Antibody mutations against LuxU

The target is the phosphorelay protein LuxU from Vibrio vulnificus: MELLNQKKIASLTEEIGADNVPVLLEIFLSELESYLKVLCDATYSDKLVYLKDISHALKSSAASFGADALCHFAVEIDTRAKEGDALDETQDVVAMIDRLHQTQQAYLSWQANGF

The starting antibody Fv has heavy (H:) and light (L:) chains, each numbered sequentially: VH: QVQLVQSGAEVKKPGASVKVSCKAFGYSLTFSVIHWVRQAPGQGLEWVGWIIFKYAYPKYAQKFQGRVTMTRDTSISTAYMELSRLRSDDTAVYYCARELEGYYEYALEVWGQGTMVTVSS VL: DIQMTQSPSSVSASVGDRVTIACRASQDIKNYFNWYQQRPGKAPQLLIYAASNLASGVPSRFSGSGSGTDFTLTINSLQPEDFATYYCQQYDNYLATFGGGTKLEIK

Co-folded model of the target and the binder:
Amino acid sequence: MELLNQKKIASLTEEIGADNVPVLLEIFLSELESYLKVLCDATYSDKLVYLKDISHALKSSAASFGADALCHFAVEIDTRAKEGDALDETQDVVAMIDRLHQTQQAYLSWQANGF
Amino acid sequence: QVQLVQSGAEVKKPGASVKVSCKAFGYSLTFSVIHWVRQAPGQGLEWVGWIIFKYAYPKYAQKFQGRVTMTRDTSISTAYMELSRLRSDDTAVYYCARELEGYYEYALEVWGQGTMVTVSS
Amino acid sequence: DIQMTQSPSSVSASVGDRVTIACRASQDIKNYFNWYQQRPGKAPQLLIYAASNLASGVPSRFSGSGSGTDFTLTINSLQPEDFATYYCQQYDNYLATFGGGTKLEIK
């Protein structure tokens, strides 16, 4: 699974116009930053509830931006939550932090290189 | 030229603590994951943990949970590992290493030169 | 816990030989697997990541293969600078586990 799918980004760019991509990218990056700040905060309680909530939201936002690896993981967590499977703070929260951070790096690099 | 430069060798008594530093030259650590790996004399590699530099978020190997603390200072591009309640079997070379950027987690591309920590009475 | 078993523990070979080093995981780890080279007195260096991808600057005589539980590192046409210890590493459980190492000695 790709962190950044160029074909899906090209499709998004054609659909919304190149002038609108920077605005939507900033919104997407802001979403990733917000989730990372909460999950990485040692004082935040109920990280598993938060993980479930953001995984549901990420399915659509990550898909729209071609963040396939993040989208796939968000779908996996959302499915496990729906099926009543236990989520684990020492594995599942860490995995989401890693995936969010890797995706953030990829899209920040893409933004810095002028698209 | 990308470099990680570690602090010098340490000699400690049992029960003491040691703090090893790892400073980056030639690049920013802001979006880096820094790992710590140790190697006892004549032995293999043992993973200690990692820290996500930007968020100061660490993950420790279970063996070290409760004795290790990983921190960083963004203003000087430096990561730290502190190991407390030292014992003789903590004698090792301690390496810092930076993850390869992209989607290949735990691939340690850039390594520091190592810091020898000797624990003896 | 996931255990990594490297074999052989040491091997002697001549320049120009083909050498194969194996690593076996105690459970399926997919391709979450890396190889490192450590020359005497030096820090380890990344050789292969995600089972089969050569790290930057690694000569094409090195190759990695395998997935699941069985992984191999192959050196075609062994060179004198390949004298080193080779370590495998798994990370499927969000923890790193290294194998015990394989020491390659050049005859």

All structures and binding changes here are computed predictions, not laboratory measurements.

1. H:Phe31Tyr with H:Tyr57Leu would impair recognition of LuxU. True? True, predicted recognition falls sharply, and the starting design remains the baseline. There, H:Phe31 in CDR-H1 rests against LuxU's Gln105 and Leu108, while H:Tyr57 in CDR-H2 covers its Cys40 and Ile97. The mutant cannot be placed reliably, so neither mutation can be singled out.

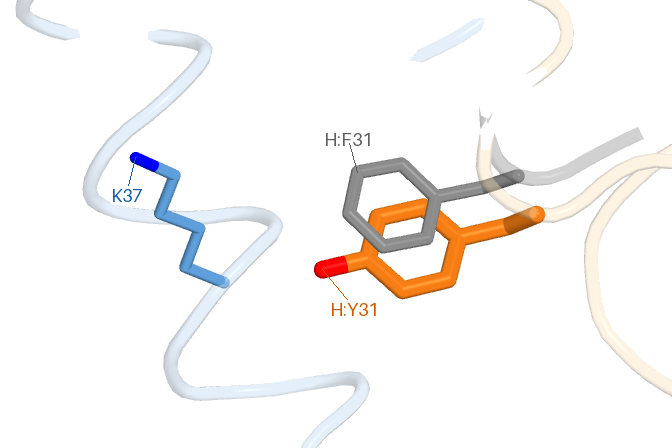
H:Phe31Tyr near LuxU's Lys37, with the old binder overlaid on the new pose, the old side chain gray, the new one orange and target residues blue. These views use one predicted model apiece and draw its polar contacts as dashes; some don't hold up in repeat predictions, and the text doesn't count them.

2. Does H:Ile52Leu with H:Glu105Tyr raise, lower or preserve binding? It lowers predicted binding greatly, and both mutations are dropped. In the baseline, H:Ile52 in CDR-H2 meets LuxU's His101, and H:Glu105 in CDR-H3 lies against its Gln102, near the similarly charged Asp98. Removing that repulsion might seem helpful, but the mutant has no dependable pose to explain the loss.

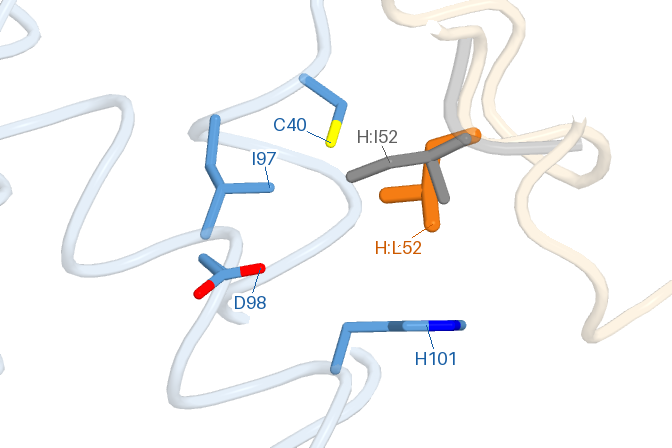
H:Ile52Leu with LuxU's Cys40, Ile97, Asp98 and His101.

3. In which direction do H:Phe31Tyr and H:Gly102Tyr push binding? Slightly upward in the prediction, making this the new baseline. H:Tyr31 keeps the backbone hydrogen bond to LuxU's Gln105 and leans on its Gln104 and Leu108. In CDR-H3, where glycine hardly reaches the target, H:Tyr102 lies along the helix at Gln105, Ala106 and Ser109, hydrogen-bonding to the serine. That added surface may explain the gain.

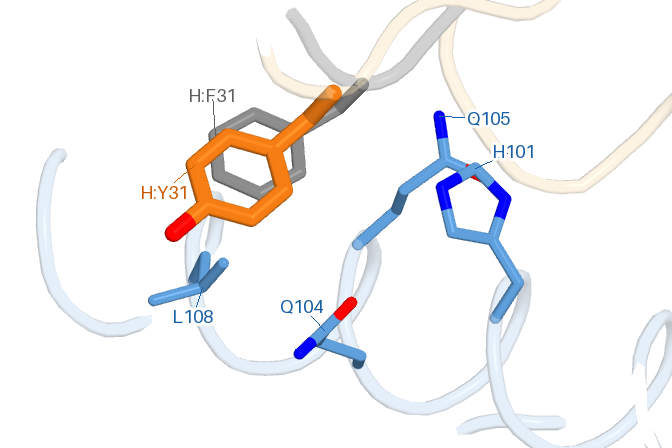
H:Phe31Tyr with LuxU's His101, Gln104, Gln105 and Leu108.

4. H:Tyr102Asp with L:Phe33Leu would impair recognition. True? Not true; modelled recognition stays about level, and the baseline stands. H:Asp102 gives up the tyrosine's helix contacts, and position L:33 in CDR-L1 has no lasting contact either way. H:Tyr104 now reaches LuxU's Leu3 and the backbone of its Gln105, which may compensate.

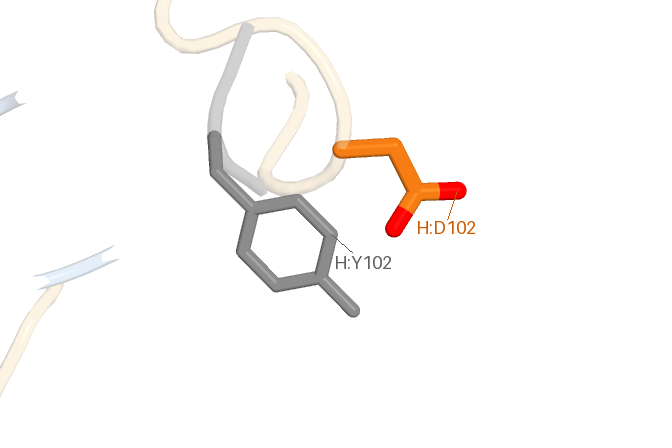
H:Tyr102Asp, with the old binder overlaid on the new pose and no target residue near enough to draw.

5. Does H:Trp50Met with H:Tyr57Lys raise, lower or preserve binding? It lowers computed binding steeply, leaving no trustworthy pose, and the baseline holds. Both original CDR-H2 rings touch LuxU's Val94, and H:Tyr57 also covers Cys40 and Ile97. A charged lysine probably suits this nonpolar patch poorly, though losing the tryptophan may also matter.

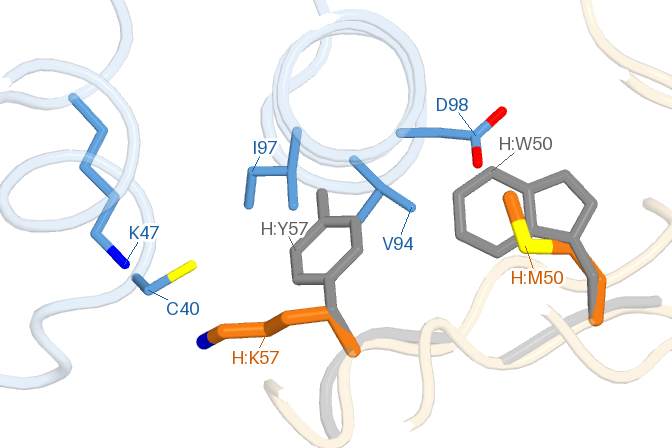
H:Tyr57Lys and H:Trp50Met near LuxU's Cys40, Val94, Ile97 and Asp98, with the old binder overlaid on the new pose.

6. Which way do H:Tyr57Trp and H:Tyr102Thr push binding? Far downward in the prediction, so neither is kept. The complex is too uncertain to show new contacts. Since mutant 4 tolerates losing H:Tyr102, suspicion falls on H:Trp57, which may be too bulky for the tyrosine's place on LuxU's Cys40, Val94 and Ile97.

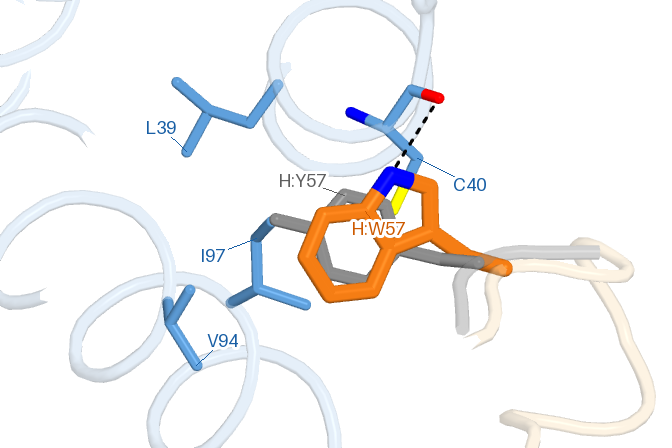
H:Tyr57Trp with LuxU's Leu39, Cys40, Val94 and Ile97.

7. H:Tyr103Phe with H:Glu105Phe would impair recognition. True? Not true; predicted recognition is roughly steady, and the baseline stays. These CDR-H3 positions lose their respective contacts with LuxU's Leu3 and Gln102. However, the negative charge beside its Asp98 disappears and H:Tyr104 hydrogen-bonds to that aspartate, plausibly balancing the losses.

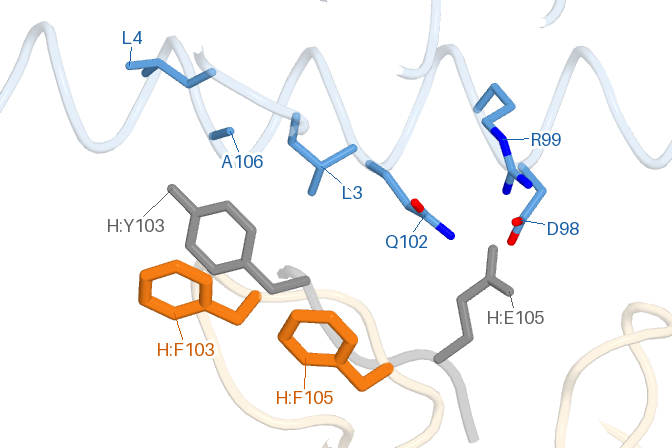
H:Glu105Phe and H:Tyr103Phe with LuxU's Leu3, Asp98, Arg99 and Gln102.

8. Does H:Val33Thr with H:Tyr102Lys raise, lower or preserve binding? It roughly preserves modelled binding, and the baseline is unchanged. In CDR-H1, threonine's hydroxyl turns a glancing contact with LuxU's His101 into a hydrogen bond. H:Lys102 loses the tyrosine's hold on the helix, while H:Tyr104 again picks up the target's Leu3 and Gln105, perhaps offsetting this.

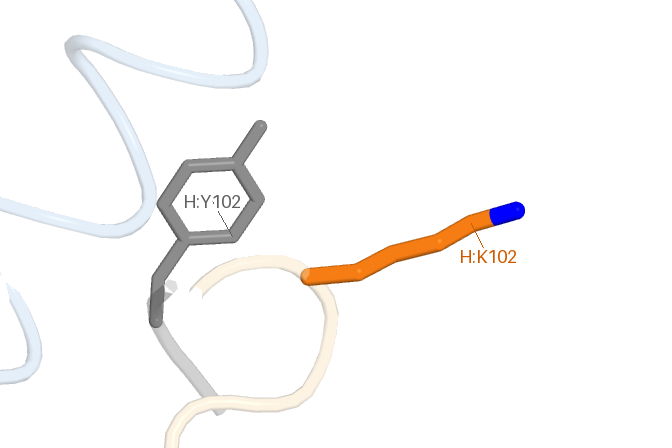
H:Tyr102Lys, with the old binder overlaid on the new pose and no target residue within drawing range.

9. In which direction do H:Tyr31Phe and H:Tyr57Leu push binding? Sharply downward in the prediction, with no credible pose, so both are discarded. Phenylalanine at H:31 already fits against LuxU's Leu108 in the starting design, whereas H:Leu57 recurs from mutant 1. Nonpolar character alone seems unable to replace the tyrosine over the target's Cys40 and Ile97.

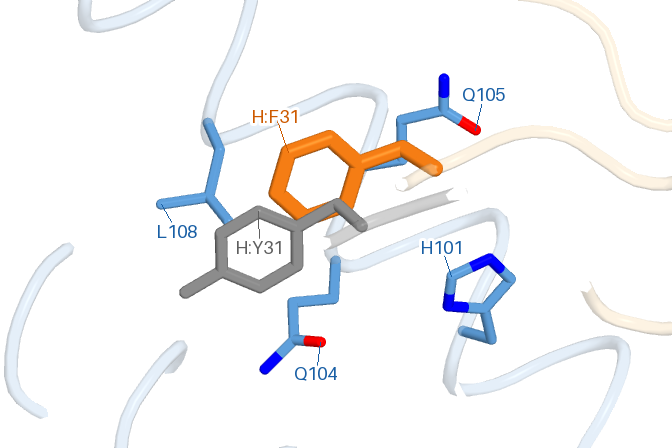
H:Tyr31Phe with LuxU's His101, Gln104, Gln105 and Leu108.

10. H:Tyr55Phe with L:Tyr94Leu would impair recognition. True? True, recognition is expected to suffer badly, and the baseline remains. H:Tyr55 in CDR-H2 hydrogen-bonds to LuxU's Glu33 and Gln104 while nestling against Leu36, Cys40 and His101. Losing its hydroxyl is a plausible cause, but L:Tyr94 in CDR-L3 also touches the target's Ala95, and the mutant's uncertain pose cannot separate the two effects.

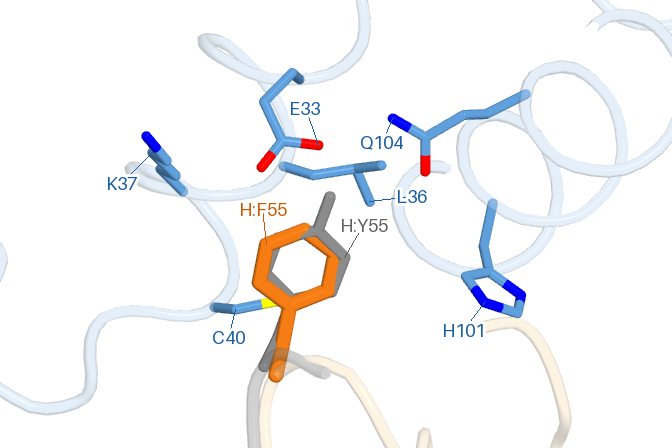
H:Tyr55Phe with LuxU's Glu33, Leu36, Cys40, His101 and Gln104.

11. Does H:Val33Thr with H:Ile52Leu raise, lower or preserve binding? It raises predicted binding, and both mutations join the baseline. H:Leu52 sits against LuxU's His101 as isoleucine does, and H:Thr33 only grazes that histidine this time, so the contacts do not explain the gain. Leucine is evidently acceptable here, suggesting that mutant 2 suffers from H:Glu105Tyr or from its different background.

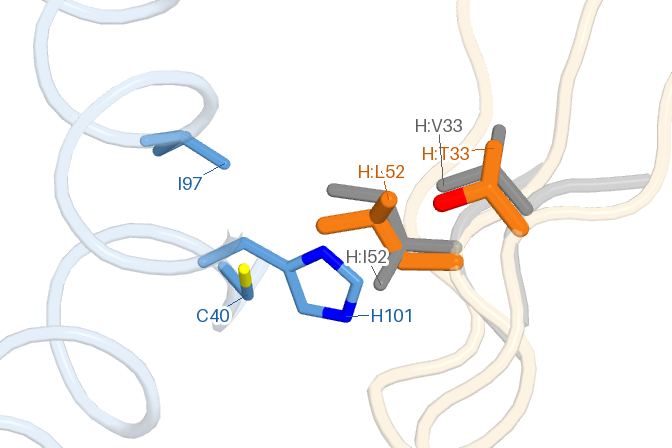
H:Ile52Leu and H:Val33Thr with LuxU's Cys40, Ile97 and His101.

12. Which way do H:Glu99Gln and H:Tyr104Glu push binding? Upward in the prediction, and both CDR-H3 mutations enter the baseline. H:Gln99 loses the glutamate's hydrogen bond to LuxU's Gln102. But where H:Tyr104 only brushes Gln102, H:Glu104 presses against it and Leu3, makes a backbone hydrogen bond to Gln102, and forms a salt bridge with the target's Arg99. This charge pairing probably helps, though neither mutation is tested alone.

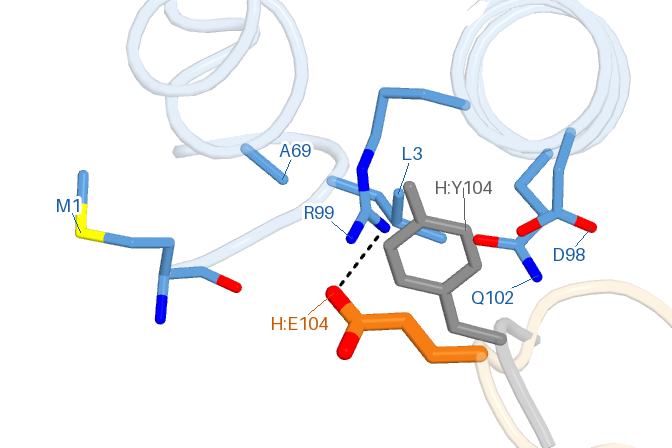
H:Tyr104Glu with LuxU's Leu3, Asp98, Arg99 and Gln102.

13. H:Lys54Arg with H:Tyr102His would impair recognition. True? Not true; computed recognition hardly moves, and the baseline is retained. H:Arg54 in CDR-H2 keeps the salt bridge to LuxU's Glu33, although it approaches the target's positive Lys37. H:His102, like the tyrosine, engages Gln105 and Ser109, so both replacements seem to do much the same job as before.

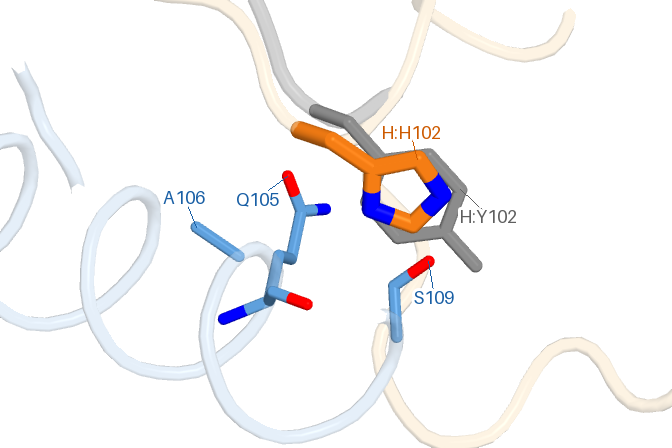
H:Tyr102His with LuxU's Gln105, Ala106 and Ser109.

14. Does H:Trp50Leu with H:Lys54Trp raise, lower or preserve binding? It lowers predicted binding greatly, and neither mutation is kept. H:Leu50 loses a faint contact with LuxU's Val94, and H:Trp54 trades the Glu33 salt bridge for a hydrogen bond. H:Tyr31, H:Tyr102 and H:Glu104 also lose backbone hydrogen bonds. A new salt bridge from H:Lys59 to the target's Asp98 apparently cannot make up for these losses.

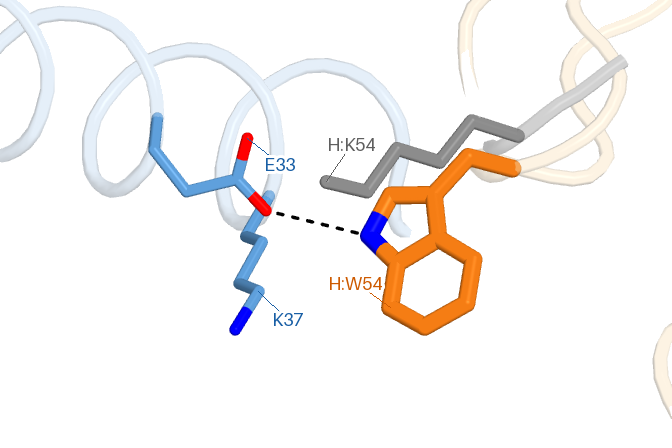
H:Lys54Trp with LuxU's Glu33 and Lys37.

The best design is mutant 12, predicted to bind far better than the start, with a confidently modelled interface. It carries H:Phe31Tyr, H:Val33Thr, H:Ile52Leu, H:Glu99Gln, H:Gly102Tyr and H:Tyr104Glu.

Its sequence is: VH: QVQLVQSGAEVKKPGASVKVSCKAFGYSLTYSTIHWVRQAPGQGLEWVGWILFKYAYPKYAQKFQGRVTMTRDTSISTAYMELSRLRSDDTAVYYCARQLEYYEEYALEVWGQGTMVTVSS VL: DIQMTQSPSSVSASVGDRVTIACRASQDIKNYFNWYQQRPGKAPQLLIYAASNLASGVPSRFSGSGSGTDFTLTINSLQPEDFATYYCQQYDNYLATFGGGTKLEIK

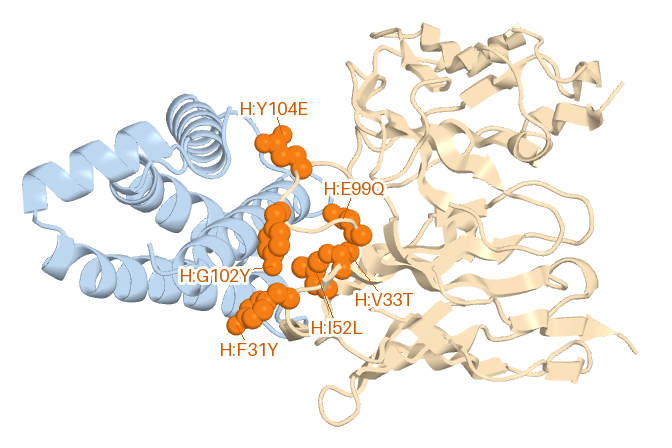
The final complex, with LuxU pale blue, the antibody pale orange and side chains that differ from the start as orange spheres.

What does LuxU want from a binder? The predictions favor tyrosine at H:57 over its Cys40 and Ile97, tyrosine at H:55 bonding to its Glu33 and Gln104, a positive side chain at H:54 facing Glu33, and glutamate at H:104 facing Arg99. Around these, they favor an aromatic ring at H:31 against the target's Leu108, H:Thr33 with H:Leu52 near His101, and retaining L:Tyr94 against Ala95. Position H:102 is more forgiving. They disfavor replacing H:Tyr57 with leucine, lysine or tryptophan, removing the H:Tyr55 hydroxyl or the H:54 charge, and shrinking H:Trp50. Because the mutations come in pairs, each single-position preference remains an inference.